The target is a peptidyl-prolyl cis-trans isomerase from Flavobacteriia.

Target sequence: MKNSLVLILLLVMFSCVNNKPRRPIAPKPSTTIFSYTTKELKKLNKVEDDKIKVLIENDSTRTYIKSQYGFWYTYEKQVNEELATPKESDVVEIKYNIKDLKDNLIYSEQELGLLTYKVDKEDFISGLQRGIKLMKTGETITFVLPSYTAFGITGDGNKIGINTSIKSTVTLLNIK

Starting binder, the first parent: DDLYKKKLKKEIKNAIKNIVNLKKKIKEREEKGGDDEETKYLKKQLEILILMLIFMIIEYIQLQ

The predicted pose of the binder on its target:
Amino acid sequence: MKNSLVLILLLVMFSCVNNKPRRPIAPKPSTTIFSYTTKELKKLNKVEDDKIKVLIENDSTRTYIKSQYGFWYTYEKQVNEELATPKESDVVEIKYNIKDLKDNLIYSEQELGLLTYKVDKEDFISGLQRGIKLMKTGETITFVLPSYTAFGITGDGNKIGINTSIKSTVTLLNIK
Amino acid sequence: DDLYKKKLKKEIKNAIKNIVNLKKKIKEREEKGGDDEETKYLKKQLEILILMLIFMIIEYIQLQ
């Protein structure tokens, strides 16, 4: 079992290496495979961010706010009263959907159902964990999440593939 | 720790599934039209995903 997994991994690695051109060049400072991977991932993330910025700039119907956490958001319904926002260990009820950047529905609000979520204490979409803390009860916010604030390079193992930016419209129903 | 290890195992399974699917998609595109910009982008994603899988497997073993 373990030996078969290692063999499969090695075969995949050989396939990738054979497709790359090689050039004889002067020696360069050594870089670790980890450093290379991090650098290349940052380039992919920047491409993703730039794509979202263009999308937002072309949407004249909405006002988007850039968060400090790497995602953008816009109010669909804003509550102007001074109300509490969710804090660590609060139990909230939300409803939400997941769409691609072209507004095609991936998971409907009906399909996902009502979510009861303990803030910072349960596994949930990282960008939405942070985004929910911005919300007052009764608000509806559309979040635009780069993949690294959503399902990352591995996706969700179902309908959401690798490095997929998403939109999510979230309604905070109550703070229990 | 057990939650993190369980999450890491799920991500490893997802990565393997995505590698298989991505290699198939790249092969199909190469057979139809060669190496256009979308195909090059998919190949870069495949490279990074394989490297991330290796790191995740090493980390998972170290948590044993």

Every structure and every binding effect described here is computed; nothing has been measured.

## Candidate 1: E11K and I48V

The interaction between the target and the E11K/I48V variant is predicted to benefit. V48, in the middle of binder helix 2, still packs against the target's E40, L44 and I153, and now reaches L41 as well. K11, on helix 1, only grazes the target's T154, just as E11 did. Valine is smaller than isoleucine but equally greasy, so it probably still suits this mostly hydrophobic patch. The two mutations arrive together, so neither can be credited alone. Both carry forward into the new parent.

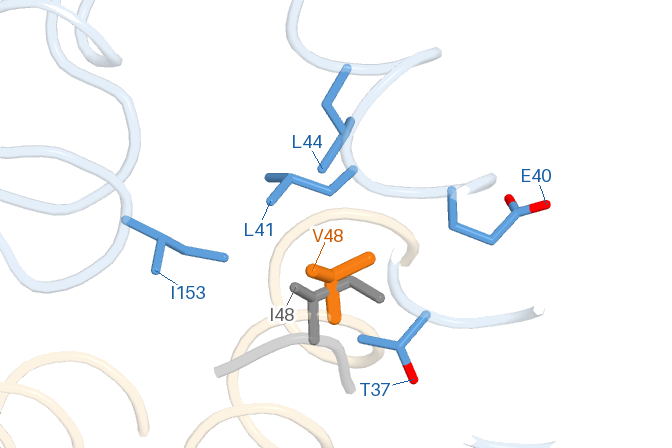
Close-up of the binder mutation I48V, with the old side chain in gray, the new one in orange and target residues T37, E40, L41, L44 and I153 in blue. Here and below, any dashes link polar atoms that lie close in one sampled model; a bond that most other predictions lack is treated as absent in the text.

## Candidate 2: K7H, Q45F, L51H and Q62E

The engagement of this four-mutation variant with the target likely fades badly. In the parent, K7 on helix 1 forms a salt bridge with the target's D123, while on helix 2 Q45 packs on the target's L44 and L51 packs on its Y36 and T37. Q62 makes only slight contact with the target's A26 and K28. The variant has no reliable predicted pose, so its new contacts can't be read. One plausible cost is L51H, which puts a polar ring where a greasy side chain had been packing, but the four mutations can't be separated. The parent stays.

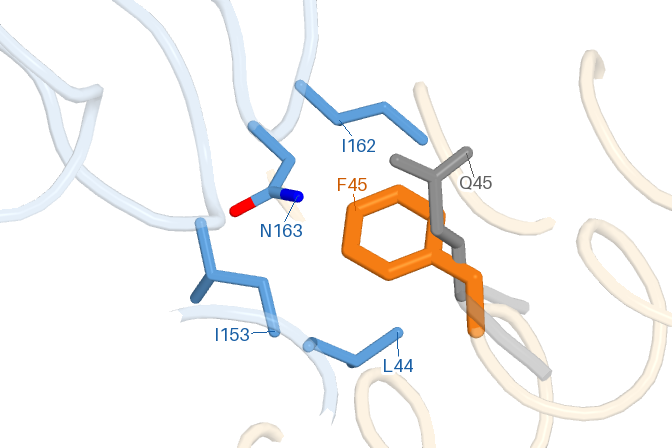
Close-up of the binder mutation Q45F, with target residues L44, I153, I162 and N163.

## Candidate 3: Y41V

The Y41V change is predicted to hurt binding. Y41 sits near the start of helix 2 and packs on the target's L44 and V47; V41 just brushes L44. The binder also shifts in its modelled pose. Q45 gains packing and an H-bond with the target's N163, but N14 loses its packing on T154, V48 on I153 and M52 on T37. E47 also ends up near the target's E40, and like charges repel. Valine is probably too small to fill the space here. Because this is a single mutation, the predicted loss belongs to it, and the parent keeps Y41.

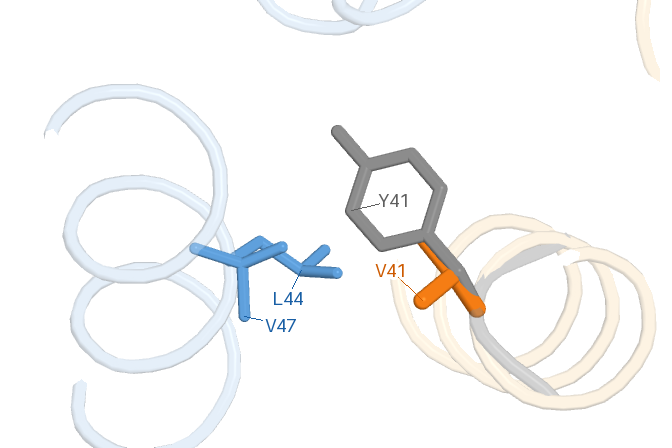
Close-up of the binder mutation Y41V, the old binder laid onto the new pose, with target residues L44 and V47.

## Candidate 4: K7Y, Q45E, V48F and M56N

The interaction between the target and this variant is predicted to suffer severely. The parent's K7 pairs with the target's D123, Q45 packs on L44, V48 packs on E40, L41, L44 and I153, and M56, further along helix 2, packs on T154. No trustworthy pose emerges for the variant, so what replaces these contacts is unknown. K7Y removes the positive charge facing D123, and V48F puts a bulky ring into a spot that valine fits; either may contribute, but the bundle hides which matters. Nothing is carried forward.

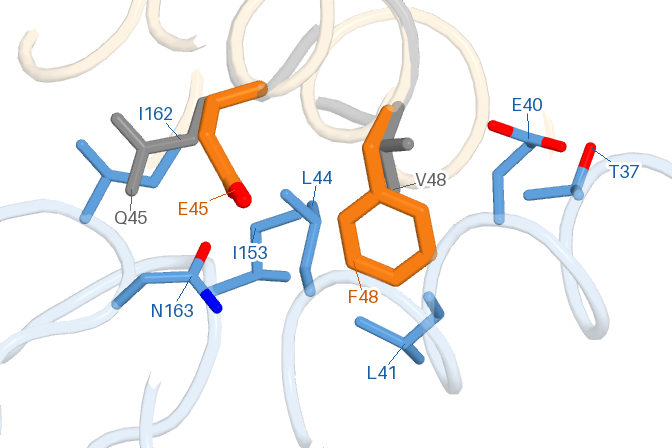
Close-up of the binder mutations V48F and Q45E, the variant laid onto the earlier design's pose, with target residues T37, E40, L41, L44, I153, I162 and N163.

## Candidate 5: F55L

The F55L variant's engagement with the target likely remains steady. F55 lies on the far half of helix 2 and packs on the target's P29, I33, F34 and T37. L55 gives up P29 but keeps the other three. The site seems to ask for a sizeable hydrophobic side chain rather than an aromatic ring in particular. With no predicted gain, the parent keeps F55 for now.

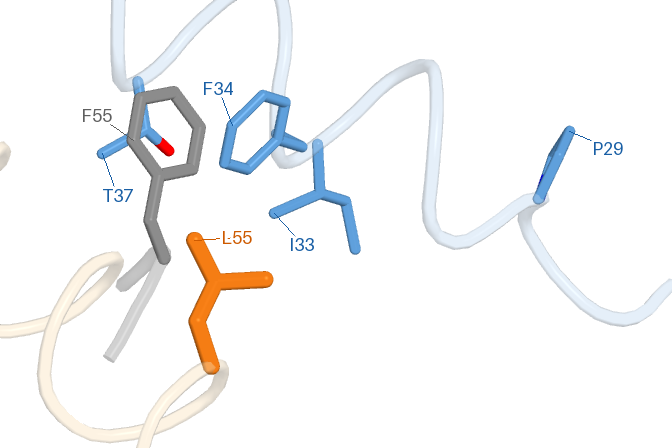
Close-up of the binder mutation F55L, with target residues P29, I33, F34 and T37.

## Candidate 6: Y41L, M52V and F55L

The combined Y41L/M52V/F55L change is predicted to help binding. L41 touches the target's L44, V47 and K51 only lightly, V52 keeps I153 but drops T37, and L55 again loses P29. Elsewhere, Q45 gains packing and an H-bond with the target's N163, L49 gains packing on T154, and N14 loses its own packing there. F55L is predicted to be neutral by itself, so the gain more likely involves Y41L, M52V or the combination. Leucine is larger than valine, which may be why position 41 accepts it more readily. All three mutations enter the new parent.

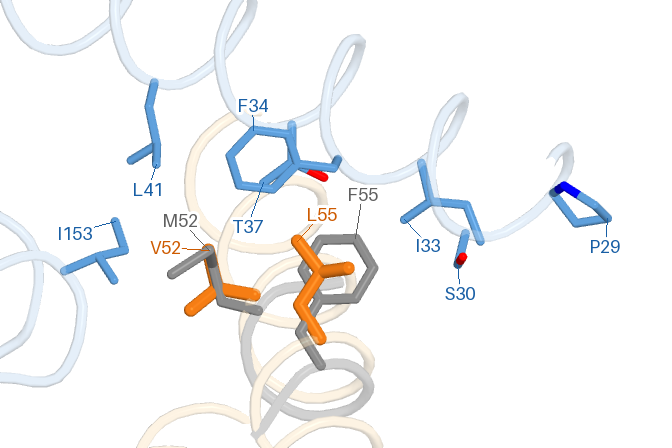
Close-up of the binder mutations F55L and M52V, with target residues P29, S30, I33, F34, T37, L41 and I153.

## Candidate 7: K10E, K17R and Q45L

The interaction between the target and this triple variant is predicted to suffer heavily. In the parent, K10 has no steady target contact and K17 grazes the target's G157, both from helix 1. Q45 does more: it packs on the target's L44, I162 and N163 and H-bonds to N163. The variant's pose can't be relied on, so its contacts remain unknown. Leucine can't replace glutamine's H-bond, which may be part of the cost, though the other two mutations can't be ruled out. The parent is unchanged.

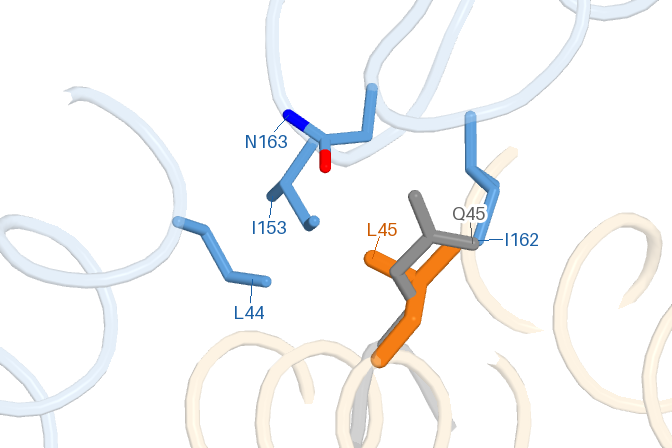
Close-up of the binder mutation Q45L, the variant laid onto the earlier design's pose, with target residues L44, I153, I162 and N163.

## Candidate 8: L3M, K6R, K10R and L22A

The engagement of this helix 1 variant with the target likely intensifies. R10 forms a salt bridge with the target's D123, where K10 had no steady contact, and M3 lightly touches the same aspartate. R6 stays clear of the target, and A22 grazes I162 much as L22 did. Nearby, N14 gains packing on D156, A15 on T154 and K17 on G157, while K44 on helix 2 loses its packing on L44. Opposite charges make the R10–D123 pair sensible, but four mutations share the predicted gain. All four join the new parent.

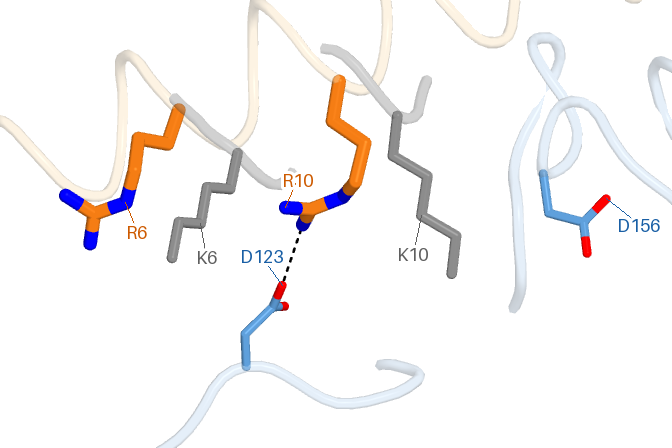
Close-up of the binder mutations K10R and K6R, with target residues D123 and D156.

## Candidate 9: I50T, L53Y and I57V

The I50T/L53Y/I57V change is predicted to be neutral for binding. All three positions lie on helix 2, and none has a steady target contact before or after. The only listed difference is that L42 loses its packing on the target's I162. Side chains that don't meet the target have little direct say in the interface, which probably explains the flat result. The parent stays as it is.

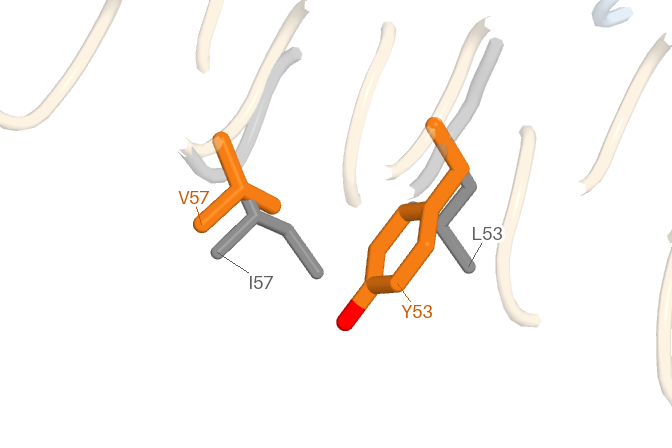
Close-up of the binder mutations I57V and L53Y, with no target residue close enough to be drawn.

## Candidate 10: A15T, K44F, L49Q and L55I

The interaction between the target and this four-mutation variant is predicted to suffer greatly. Every position is in use in the parent: A15 packs on the target's T154, K44 forms a salt bridge with E40, L49 packs on I153, T154 and I162, and L55 packs on I33, F34 and T37. The variant can't be placed with confidence, so the replacement contacts are unreadable. L49Q swaps a greasy side chain for a polar one in a largely hydrophobic spot, a likely but unproven contributor. None of the four is kept.

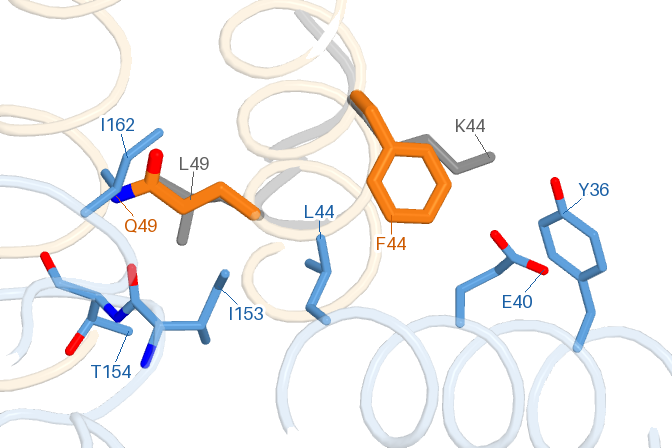
Close-up of the binder mutations L49Q and K44F, the variant laid onto the earlier design's pose, with target residues Y36, E40, L44, I153, T154 and I162.

## Candidate 11: N21K, E37D, L55F and I61Q

This variant's engagement with the target likely remains steady. On helix 1, K21 gains an H-bond to the backbone of the target's N158. On helix 2, D37 makes no steady contact, like E37, and F55 packs on the same I33, F34 and T37 as L55. Position 61 trades a slight touch on S4 for one on V6. K44 also gains an H-bond to the target's Y36, and L53 gains packing on L9. The contacts don't explain why these additions bring no predicted gain. The parent keeps its own residues, including L55.

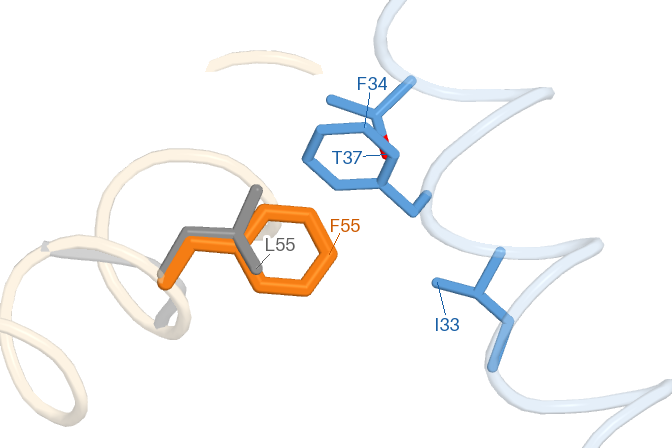
Close-up of the binder mutation L55F, the old binder laid onto the new pose, with target residues I33, F34 and T37.

## Candidate 12: E47V

The E47V change is predicted to hurt binding. E47, on helix 2, H-bonds to the target's Y36; V47 only skims that tyrosine. N14 gains an H-bond to the backbone of the target's G155, but Q45 loses its H-bond to N163, V48 its packing on I153 and L55 its packing on T37. Valine has no polar group in its side chain to replace the lost H-bond, a likely reason for the drop. The mutation stands alone, so the predicted harm is its own. E47 stays in the parent.

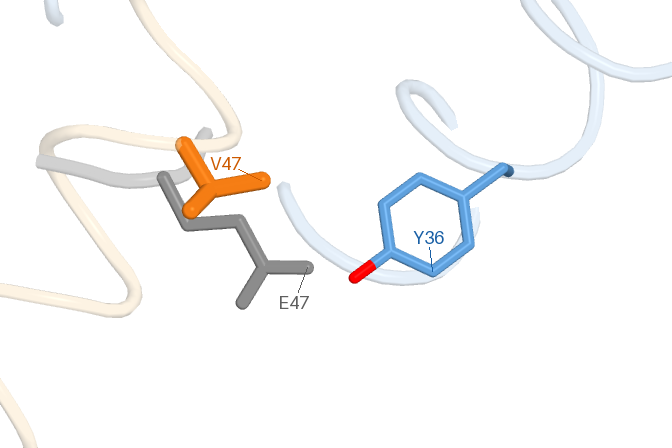
Close-up of the binder mutation E47V, with target residue Y36.

## Candidate 13: V20P

The interaction between the target and the V20P variant is predicted to benefit. Position 20, on helix 1, has no steady target contact with either residue. The changes appear elsewhere: N14 gains an H-bond to the backbone of the target's G155, and L41 gains packing on V47. Proline usually disfavors the middle of a helix, so this result is surprising, and the contacts don't show how the mutation produces it. P20 is carried forward.

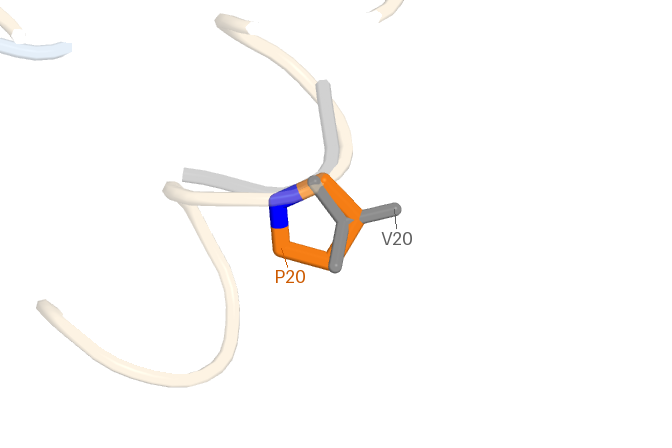
Close-up of the binder mutation V20P, with no target residue close enough to be drawn.

## Candidate 14: K44S and Q45E

The K44S/Q45E variant's engagement with the target likely remains steady. S44 loses the salt bridge with the target's E40 and lightly touches L44 instead. E45 keeps everything Q45 had: packing on L44, I162 and N163, and the H-bond to N163. V48 gains packing on E40, while V52 loses its packing on L41. Glutamate is polar and close to glutamine in size, which may be why it substitutes so smoothly here. Without a predicted gain, neither mutation is adopted.

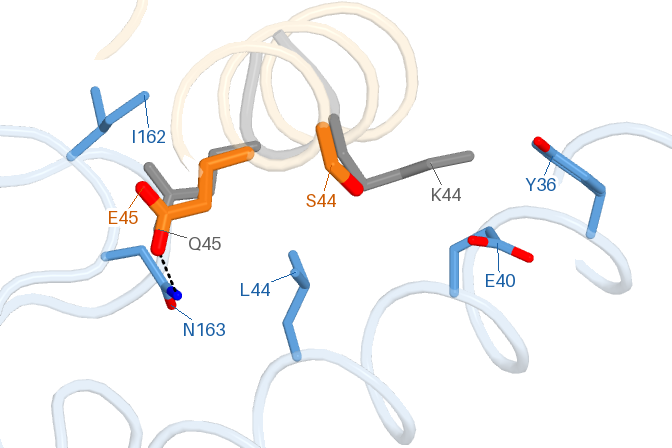
Close-up of the binder mutations Q45E and K44S, with target residues Y36, E40, L44, I162 and N163.

## Candidate 15: N14Q and Q45L

The N14Q/Q45L change is predicted to hurt binding badly. In the parent, N14 H-bonds to the backbone of the target's G155 and packs on D156 and G157. Q14 H-bonds to T154 instead and packs on G155 and D156. L45 keeps the packing on L44, I162 and N163 but has no H-bond to N163. The pose shifts, and N18 loses its H-bond to the backbone of I160, L41 its packing on V47 and L42 its packing on I162. Losing polar contacts to the target's loops probably contributes, but the two mutations can't be told apart. The parent stands.

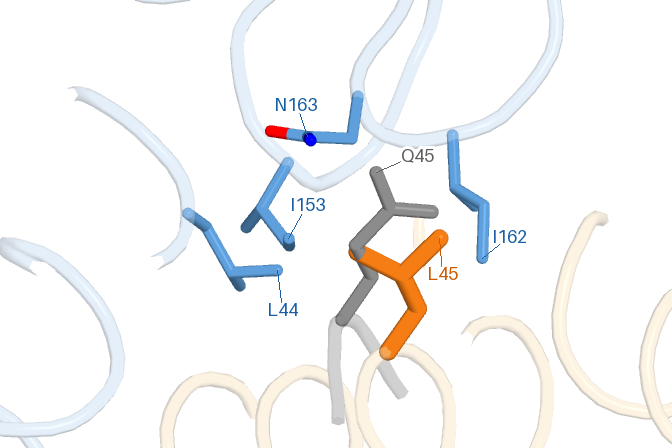
Close-up of the binder mutation Q45L, with target residues L44, I153, I162 and N163.

## Candidate 16: R10K

The interaction between the target and the R10K variant is predicted to be unaffected. K10 loses the salt bridge with the target's D123 and has no steady contact in its place. V48 gains packing on E40, and V52 loses its packing on L41. Lysine keeps the positive charge, which may be enough near an aspartate even without a defined salt bridge. The parent retains R10.

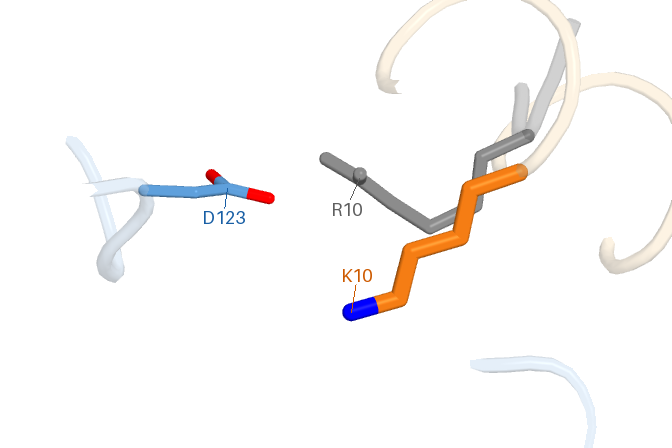
Close-up of the binder mutation R10K, with target residue D123.

## Candidate 17: N14L, L41Y, Q45N and E47Y

This variant's engagement with the target likely fades dramatically. L14 only skims T154, G155, D156 and G157, without N14's H-bond to the G155 backbone. Y41 packs on the target's L44 and V47, N45 keeps I162, N163 and its H-bond but loses L44, and Y47 packs on Y36 without an H-bond. As the pose shifts, K17 gains an H-bond to the backbone of G157 and K44 gains packing on L44, but A15 loses T154, N18 its H-bond to the I160 backbone and L42 its packing on I162. Swapping polar side chains for greasier ones at 14 and 47 may cost more than the new packing returns, though no single mutation can be blamed. None is kept.

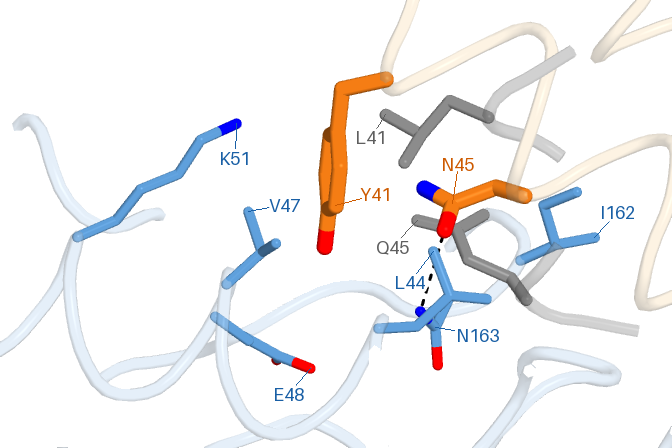
Close-up of the binder mutations Q45N and L41Y, with target residues L44, V47, E48, K51, I162 and N163.

## The best design overall

The overall best is the parent established by V20P. It carries L3M, K6R, K10R, E11K, V20P, L22A, Y41L, I48V, M52V and F55L, and is predicted to bind far better than the starting binder.

Final binder: DDMYKRKLKRKIKNAIKNIPNAKKKIKEREEKGGDDEETKLLKKQLEVLILVLILMIIEYIQLQ

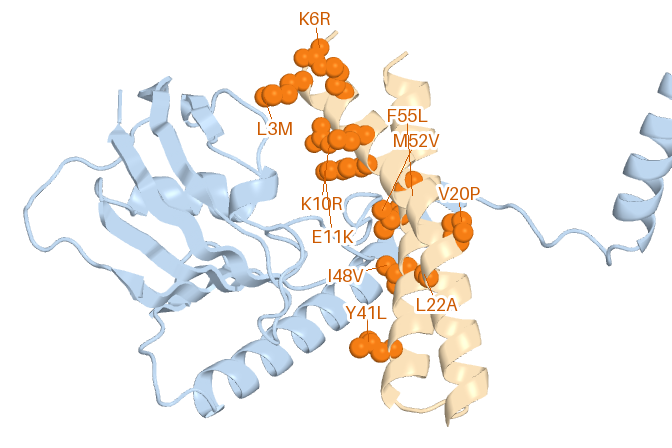
The whole final complex, with the target in pale blue, the binder in pale orange and the side chains that differ from the start shown as orange spheres.

## What this target wants from a binder

The predictions favor two helices with different jobs. Helix 2 carries a hydrophobic stripe. L49, L51, V52 and L55 cover the target's helix around I33, F34, Y36, T37 and L41, and reach the loop at I153, T154 and I162. Position 48 seems to suit a compact greasy residue such as valine. Position 41 does poorly with valine and accepts leucine, at least alongside other mutations. Position 55 takes leucine or phenylalanine about equally.

Polar side chains matter among these. E47, with its H-bond to the target's Y36, has the clearest support, since replacing it alone with valine is predicted to weaken binding. At 45, a polar side chain that can H-bond to N163 looks preferable: glutamate is tolerated in one pairing, while leucine appears only in variants that fare much worse. On helix 1, N14 and N18 reach the backbone of the target's 154–160 loop, and the predictions favor keeping them, though N14 was never changed alone.

Positive charge near D123 is sensible at 7 and 10, but the R10 salt bridge itself looks dispensable, as does K44's with E40. What to avoid, with less certainty because the mutations came in groups, is polar residues within the greasy stripe, bulky rings at 48, and greasy replacements for the polar residues facing the loops.